Fitting a nanobody to a bacterial CHC2 zinc finger protein

This site asks a binder to cover nonpolar side chains that lie among charged residues and exposed loop backbone, where any polar group stripped of water needs a new partner. The target is a bacterial zinc finger CHC2-type domain-containing protein, and the binder is a nanobody.

Target sequence: MRYFSDDLLRRLRNQIAFIGLFNRLAWPHKRRGDQLAFLCPRCGETHSAINPRTNLARCFHCQTNFNPIDFTMSARECDFVEAVHYLAPMLPGEENLTPLE

Starting nanobody: QVQLQESGGGLVQAGGSLRLSCAASGFSISTYAMGWYRQAPGKEREFVAAIGRRGSTLYADSVKGRFTISRDNAKNTVYLQMNSLKPEDTAVYYCAAFRVGGGPGGIYWGQGTQVTVSS

Predicted structure:
């Protein structure tokens, strides 16, 4: 099992914007005023929003919250390690924060 | 074996209408969210419309009010009604099935159908 630093994981949870992730995944979403609605990867419904204070995507139908790692795991059907590798290149301004192989 | 097959594309004059169909085989769409994407030459594939398992919908801003996604679970088919077509809508249109609820795999894609809107 490889270890990822707590700092990397915190950055992935908090600094990956969902609009960028949705665009990279080609995931169904739309802007609703200042909010983003998205297709829930758990239940397939669209009553949803992003909380900008916590950087969590919430589905109001199934009441699941997703951080960017959780969302990537569900949307890509991949494990935690794969999701971290998928997300790390999206971090702003840091080329050397990829996890050790 | 999972397959999505689009049909209904073609050449149409600006202002016209087309109806796309996406027939699924090898699985039931009833447990999937379904969607339509499009890709114009030299551009990235972009989201057009999605419909959830219970009929809720999302539309890209560029097509809202002109396009309508619908599903017929009994016929295992998803539709895209495209009205008031513009030359900017010219693209290959792809059907997609989104695995939800923790099922195996990710997104299933169709082969695409060409829509060409002439001015």
């Amino acid at each position: 099992m490889r270890y990822f630093s707590d700092d990397l994981l915190r950055r992935l949870r908090n600094q990956i914007a969902f609009i960028g992730l949705f665009n990279r995944l080609a995931w169904p979403h739309k802007r609703r005023g200042d909010q983003l609605a998205f297709l829930c990867p758990r239940c397939g419904e669209t009553h949803s929003a992003i909380n900008p204070r916590t950087n969590l995507a919430r589905c109001f139908h199934c009441q699941t919250n997703f951080n960017p790692i959780d969302f990537t795991m569900s949307a890509r059907e991949c494990d935690f390690v794969e999701a971290v590798h998928y997300l790390a290149p999206m971090l702003p301004g840091e080329e050397n924060l990829t996890p050790l192989e | 074996q999972v397959q999505l097959q689009e049909s209904g594309g073609g050449l149409v004059q600006a202002g016209g209408s087309l109806r796309l169909s996406c027939a699924a085989s090898g699985f039931s769409i009833s447990t999937y969210a379904m969607g339509w994407y499009r890709q114009a030459p030299g551009k990235e594939r972009e989201f057009v419309a999605a419909i959830g398992r219970r009929g809720s919908t999302l539309y890209a801003d560029s097509v809202k009010g002109r396009f309508t996604i619908s599903r017929d679970n009994a016929k295992n088919t998803v539709y895209l009604q495209m009205n008031s077509l513009k030359p900017e809508d010219t693209a290959v249109y792809y059907c997609a099935a989104f695995r939800v609820g923790g099922g195996p795999g990710g997104i299933y894609w169709g082969q695409g159908t060409q829509v060409t809107v002439s001015s």

The structures are computed models, so read every effect on binding as a prediction. Numbering runs sequentially along each chain, with no antibody scheme applied. All edits are in the binder, and each variant is compared with the parent sequence, meaning the best design up to that point.

1. Glycine 52 goes to leucine in CDR2, and phenylalanine 98 to valine in CDR3. Gly52 grazes target Gly44, while Phe98 rests against target Trp27, Pro28 and Leu39. Predicted affinity falls sharply, and the binder cannot be placed reliably. Leucine may crowd a tight spot, or valine may be too short for the nonpolar patch.

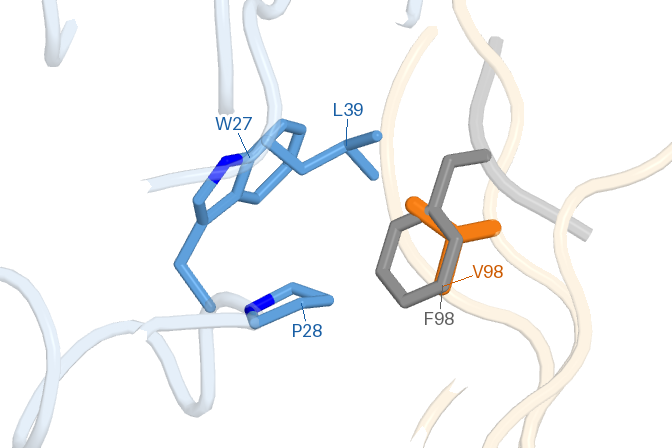
Phenylalanine 98 to valine, with the old side chain gray, the new one orange, and target Trp27, Pro28 and Leu39 blue. Only one of the repeated predictions is pictured each time, with dashes for its possible hydrogen bonds; the text goes by what most predictions agree on, which may be fewer bonds.

2. The edits are serine 56 to arginine in CDR2 and isoleucine 107 to alanine in CDR3. Ser56 hydrogen-bonds to target Glu45 and Thr46; Ile107 brushes target Trp27. Predicted affinity falls. Arg56 only skims target Glu45, Thr46 and His47, and Ala107 has no lasting contact. The lost hydrogen bonds may contribute, and arginine forms no salt bridge despite the nearby glutamate.

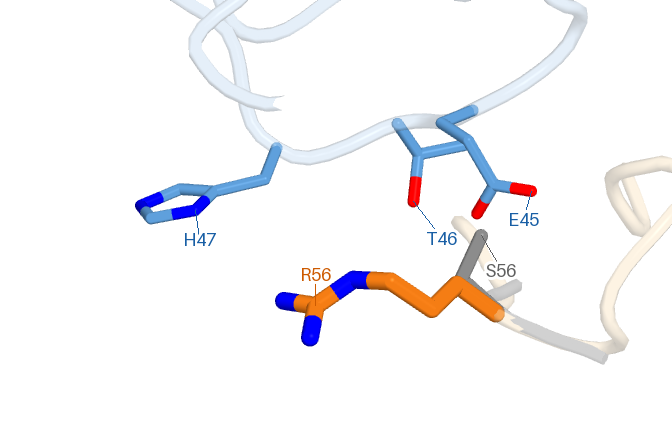
Serine 56 to arginine, beside target Glu45, Thr46 and His47.

3. Within CDR3, phenylalanine 98 goes to tyrosine and valine 100 to aspartate. Phe98 covers target Trp27, Pro28 and Leu39, and Val100 meets target Pro41, Cys43 and Gly44. The result is a fall in predicted affinity. Tyr98 loses target Trp27, and Asp100 hardly reaches target Arg42 and Cys43. Both edits add polar groups, which are probably costly to bury here.

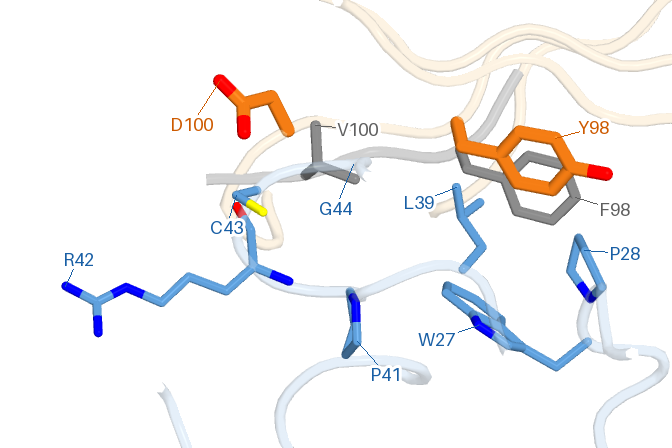
Phenylalanine 98 to tyrosine and valine 100 to aspartate, with target Trp27, Pro28, Leu39 and Pro41 through Gly44.

4. This variant changes tyrosine 59 to asparagine in CDR2 and proline 104 to leucine in CDR3. The old residues lightly touch target Lys30 and Glu77, respectively. Predicted affinity rises, and both edits enter the parent sequence. The new residues also make only glancing contacts, but binder Leu58 now reaches target His29 and Ala37. The loops may settle better, though neither edit can be credited alone.

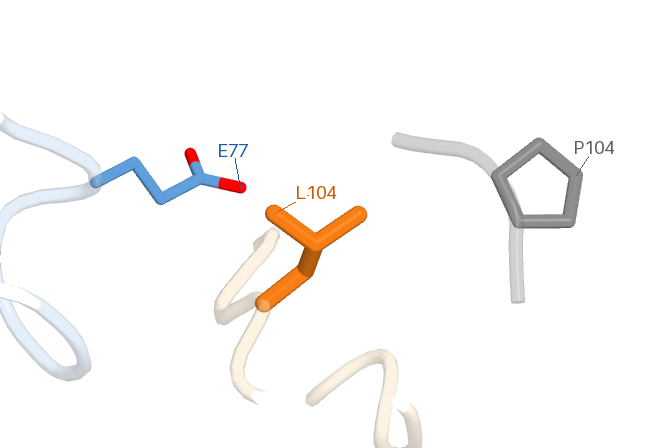
Proline 104 to leucine near target Glu77, with the old binder overlaid on the new pose.

5. Serine 28 goes to threonine in CDR1, and glycine 106 to serine in CDR3. Ser28 has no consistent contact, and Gly106 just reaches target Glu77. Predicted affinity rises, so both edits are kept. Ser106 hydrogen-bonds to target Glu77 through backbone and side chain. The binder's Gly103 backbone bonds to that glutamate too, and its Leu104 backbone pairs with that of target Ala75. Since Thr28 still lacks a steady contact, this network is the likelier explanation.

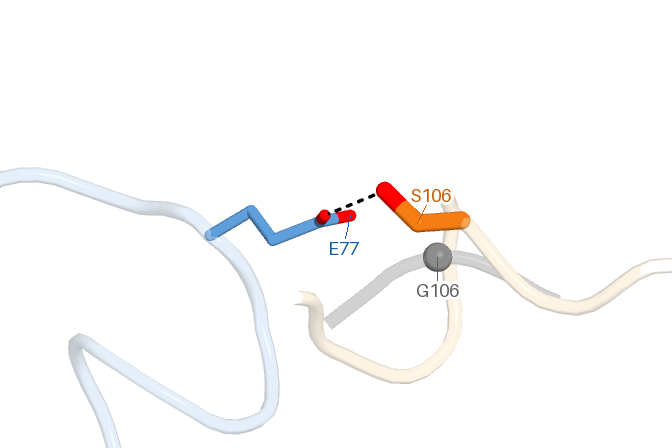
Glycine 106 to serine, beside target Glu77.

6. In CDR2, arginine 54 goes to threonine and asparagine 59 to arginine. Arg54 forms a salt bridge with target Glu45 and a hydrogen bond to target His61; Asn59 pairs backbones with target His29 and leans on target Lys30. Predicted affinity falls steeply. Thr54 still hydrogen-bonds to the glutamate, but Arg59 only grazes its two partners. Loosening that strand contact is a plausible cause.

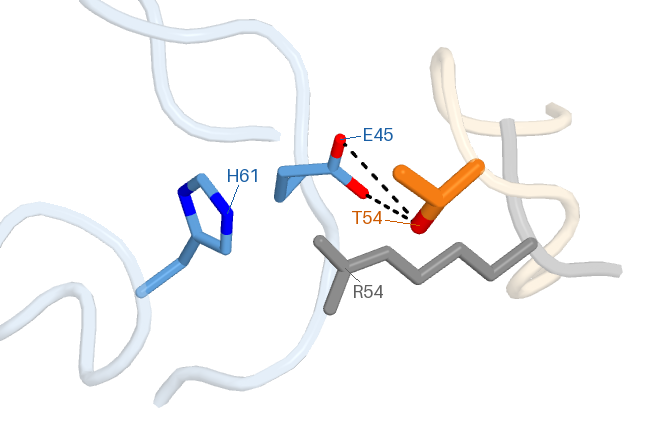
Arginine 54 to threonine, with target Glu45 and His61.

7. Two CDR3 edits come together: glycine 101 to proline and glycine 103 to aspartate. Their backbones bond to the target's Arg42 backbone and Glu77, respectively. This variant's predicted affinity falls. Both bonds disappear, leaving faint contacts around target Arg42. Proline has no amide hydrogen to donate, and aspartate may be repelled by the glutamate, so either could be responsible.

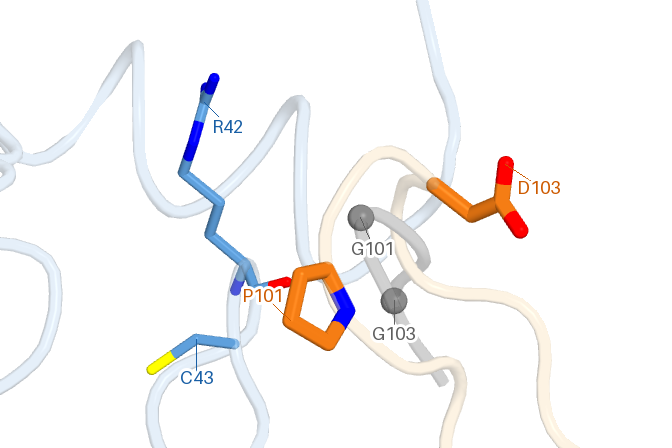
Glycine 101 to proline and glycine 103 to aspartate near target Arg42 and Cys43, with the old binder overlaid on the new pose.

8. Leucine 104 goes to phenylalanine, and serine 106 to asparagine. Leu104 lies against target Trp27 and bonds to the backbone of target Ala75, while Ser106 holds target Glu77. Predicted affinity falls. Phe104 trades both contacts for packing against the glutamate, and Asn106 keeps the backbone bond but not the side-chain one. The larger residues probably unseat this stretch of CDR3.

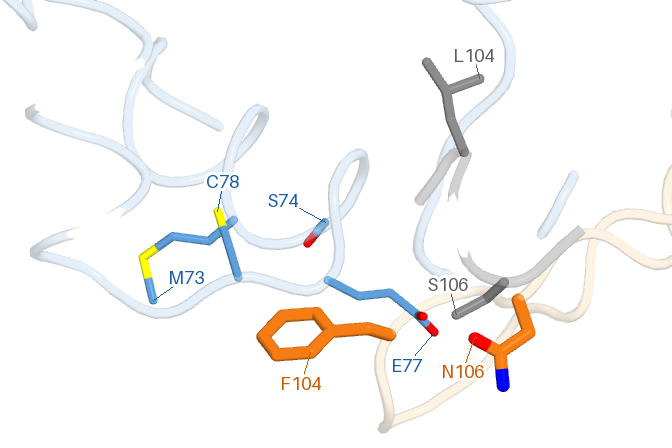
Leucine 104 to phenylalanine and serine 106 to asparagine near target Met73, Ser74, Glu77 and Cys78, with the old binder overlaid on the new pose.

9. The pair here is alanine 33 to phenylalanine in CDR1 and arginine 53 to tryptophan in CDR2. Ala33 touches target Leu39; Arg53 bonds to the backbone of target Cys43 and forms a salt bridge with target Glu45. A large fall in predicted affinity follows. Phe33 reaches target Trp27, Leu39, Pro41 and Gly44, but Trp53 loses the polar bonds and the binder shifts. Added bulk seems to displace contacts that already fit.

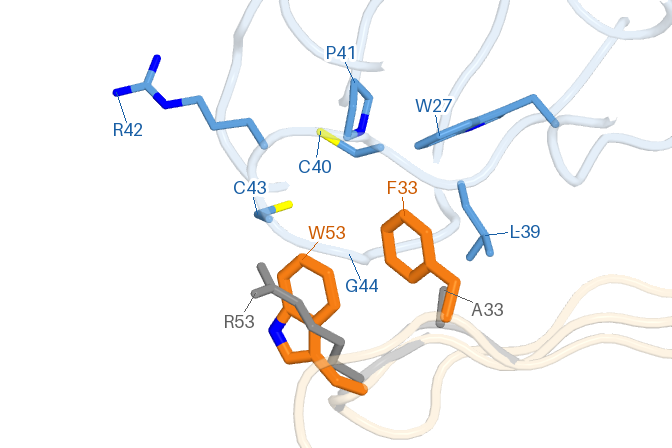
Alanine 33 to phenylalanine and arginine 53 to tryptophan near target Trp27 and Leu39 through Gly44, with the old binder overlaid on the new pose.

10. Glycine 52 goes to glutamine, and serine 106 to lysine. Gly52 skims target Thr46, and Ser106 hydrogen-bonds to target Glu77. Predicted affinity falls sharply, with no trustworthy pose to inspect. As in variant 1, position 52 may lack room for a large side chain, though both tests include a second edit.

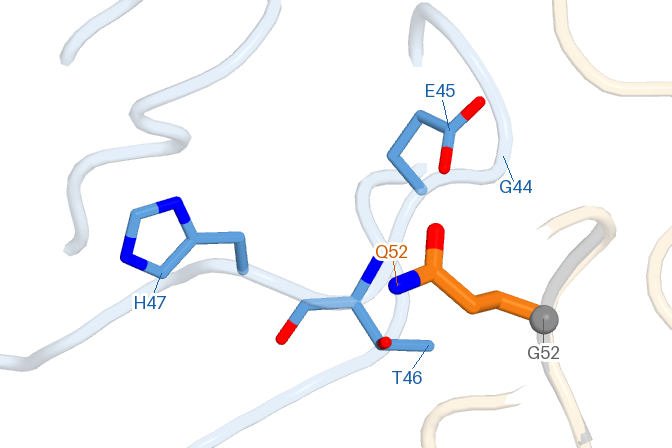
Glycine 52 to glutamine near target Gly44 through His47, with the variant overlaid on the earlier design's pose.

11. This variant takes leucine 58 to glutamate in CDR2 and phenylalanine 98 to methionine. Leu58 nestles among target Pro28, His29, Lys30, Ala37, Phe38, Leu39 and Thr46, sharing the proline and leucine with binder Phe98. Predicted affinity falls a long way, and no dependable pose emerges. Burying a carboxylate here is likely expensive, and losing the aromatic ring may add to the cost.

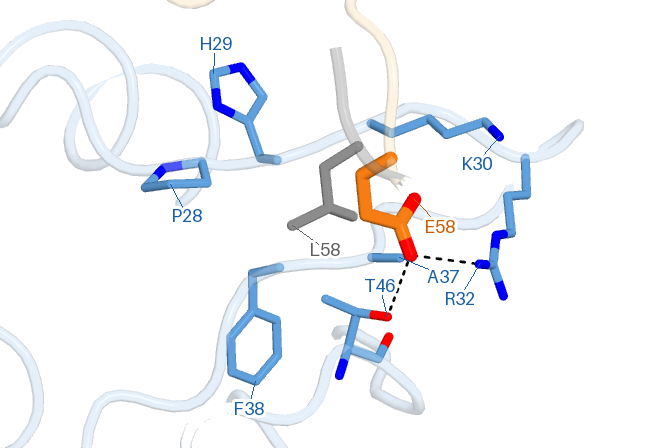
Leucine 58 to glutamate, among target Pro28, His29, Lys30, Arg32, Ala37, Phe38 and Thr46.

12. Arginine 54 goes to lysine, and asparagine 59 to tyrosine. Arg54 engages target Glu45 and His61, while Asn59 sits along target His29 and Lys30. There is a steep fall in predicted affinity. Lys54 touches both partners without a salt bridge, and Tyr59 loses the backbone bond to target His29. That loss echoes variant 6, suggesting that asparagine helps seat this segment.

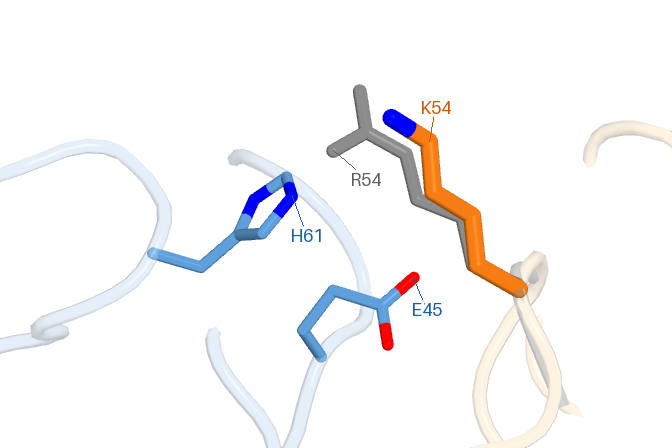
Arginine 54 to lysine near target Glu45 and His61, with the old binder overlaid on the new pose.

13. The edits are phenylalanine 98 to leucine and leucine 104 to proline. Phe98 contacts target Pro28 and Leu39; Leu104 contacts target Trp27 and Ala75. Predicted affinity falls heavily. Leu98 retains both partners, whereas Pro104 makes no steady contact. Proline probably disrupts the backbone pairing with target Ala75, and leucine may fill the ring's space less well.

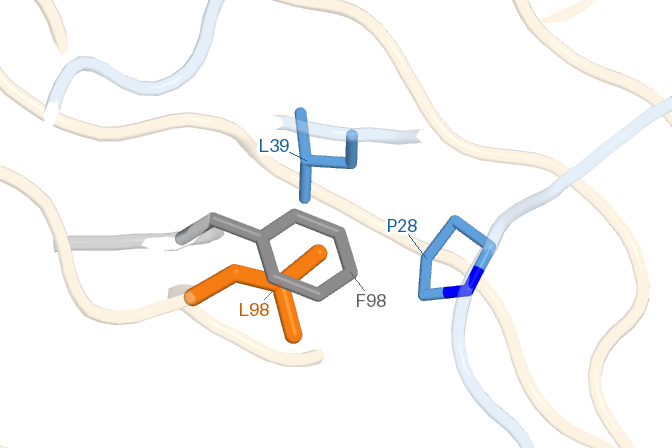
Phenylalanine 98 to leucine, against target Pro28 and Leu39.

14. Glycine 101 goes to alanine, and serine 106 to methionine. Gly101 pairs backbones with target Arg42, and Ser106 bonds to target Glu77. Predicted affinity falls. Ala101 loses its bond, while Met106 keeps the backbone bond but has no hydroxyl to offer. Together with variant 7, this hints that position 101 needs glycine's small size or backbone freedom.

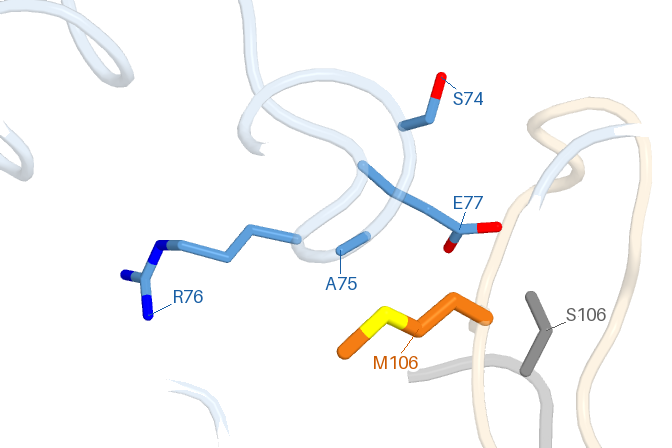
Serine 106 to methionine, beside target Ser74, Ala75, Arg76 and Glu77.

15. Leucine 58 to isoleucine is combined with leucine 104 to proline. Leu58 spans the target's strands around His29 and Phe38, and Leu104 meets target Trp27 and Ala75. With these edits, predicted affinity falls. Ile58 loses target Ala37 and Leu39, and Pro104 merely brushes target Glu77. Side-chain branching may matter at 58, although the proline could explain the fall by itself.

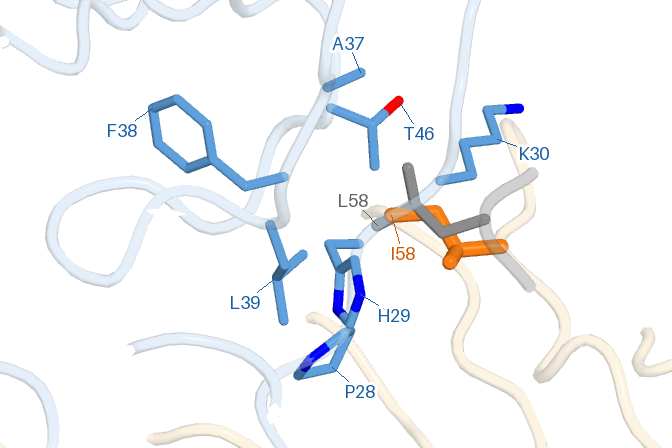
Leucine 58 to isoleucine, among target Pro28 through Lys30, Ala37 through Leu39, and Thr46.

16. Arginine 53 goes to histidine, and leucine 104 to lysine. Arg53 bonds to target Cys43 and Glu45; Leu104 engages target Trp27 and Ala75. Predicted affinity falls sharply. His53 hydrogen-bonds to the glutamate but misses the cysteine backbone, and Lys104 only grazes target Glu77. Histidine probably lacks the reach, and lysine looks a poor substitute for nonpolar packing.

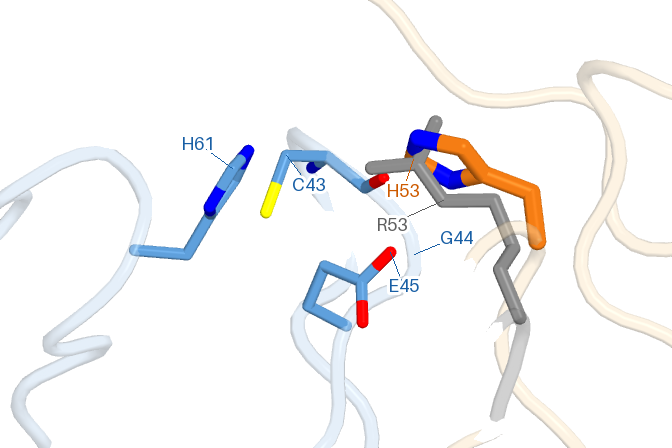
Arginine 53 to histidine, with target Cys43, Gly44, Glu45 and His61.

17. This variant changes arginine 54 to serine and serine 56 to asparagine. Arg54 bonds to target Glu45 and His61, and Ser56 to target Thr46. Predicted affinity rises, and both edits join the parent sequence. Ser54 holds target Glu45 through backbone and hydroxyl, while Asn56 makes little contact. Binder Arg53 gives up its salt bridge and pairs backbones with target Gly44. A closer-fitting loop may outweigh the lost charge pairs, though the two edits cannot be separated.

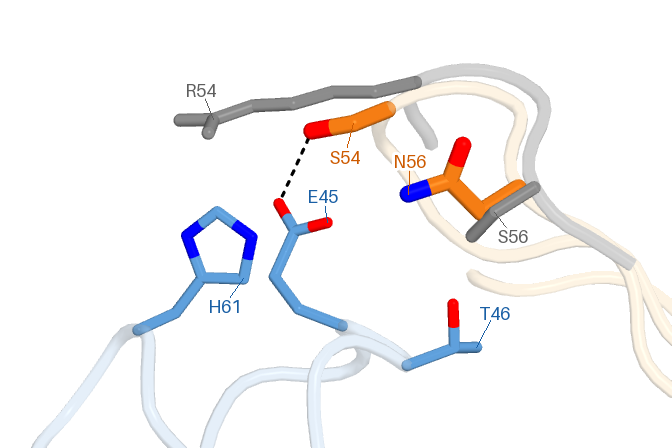
Arginine 54 to serine and serine 56 to asparagine, with target Glu45, Thr46 and His61.

18. Alanine 50 goes to leucine in CDR2, and glycine 103 to arginine. Ala50 rests on target Pro28, and the Gly103 backbone bonds to target Glu77. Predicted affinity falls steeply. Leu50 adds target Leu39, but binder Ala33 loses target Leu39 and Gly44, and Arg103 lies against the glutamate without the bond. Crowding at 50 and lost flexibility at 103 are both plausible causes.

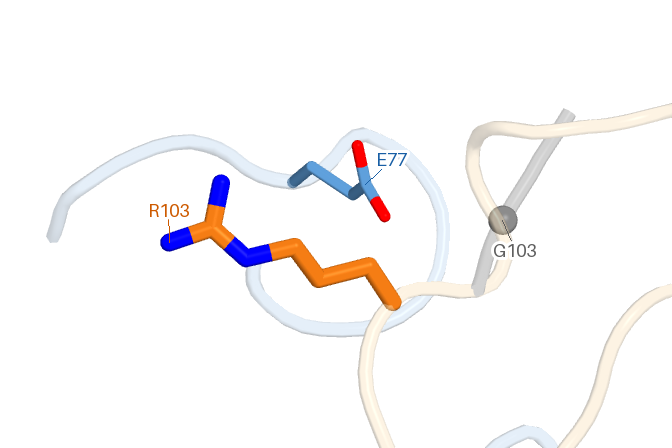
Glycine 103 to arginine near target Glu77, with the old binder overlaid on the new pose.

The best design is variant 17, which also carries the edits of variants 4 and 5. It differs from the start at Thr28, Ser54, Asn56, Asn59, Leu104 and Ser106. Its predicted affinity is far higher, and its interface is modelled with confidence.

Final nanobody: QVQLQESGGGLVQAGGSLRLSCAASGFTISTYAMGWYRQAPGKEREFVAAIGRSGNTLNADSVKGRFTISRDNAKNTVYLQMNSLKPEDTAVYYCAAFRVGGGLGSIYWGQGTQVTVSS

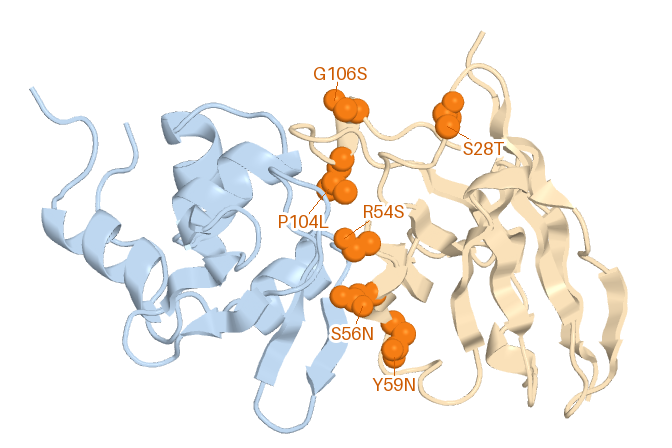
The whole final complex, with the target pale blue, the binder pale orange and side chains that differ from the start as orange spheres.

The predictions favor a nonpolar center over target Pro28 and Leu39, built from binder Leu58 and Phe98, framework Phe47 and the small Ala33 and Ala50. Beside it, binder Tyr37 bonds to the backbone of target Ala26, binder Asn59 lies against target Lys30, and binder Asp61 forms a salt bridge with target Arg31.

Around that center, they favor compact residues and backbone hydrogen bonds. Binder Ser54 meets target Glu45, while binder Ser106 and the backbones of Gly103 and Gly105 surround target Glu77. Binder Arg53 and Gly101 hold the target's backbone from Pro41 to Gly44, and binder Leu104 covers target Leu25 and Trp27 while bonding to target Ala75.

Because the edits come in pairs, the warnings for single positions are inferences. The predictions argue against bulk at binder positions 33, 50 and 52, negative charge at 58 or 100, and replacing Arg53, Asn59, Phe98, Gly101, Gly103, Leu104 or Ser106. Near the target's glutamates, they favor a well-placed hydroxyl and backbone amides over an added lysine or arginine.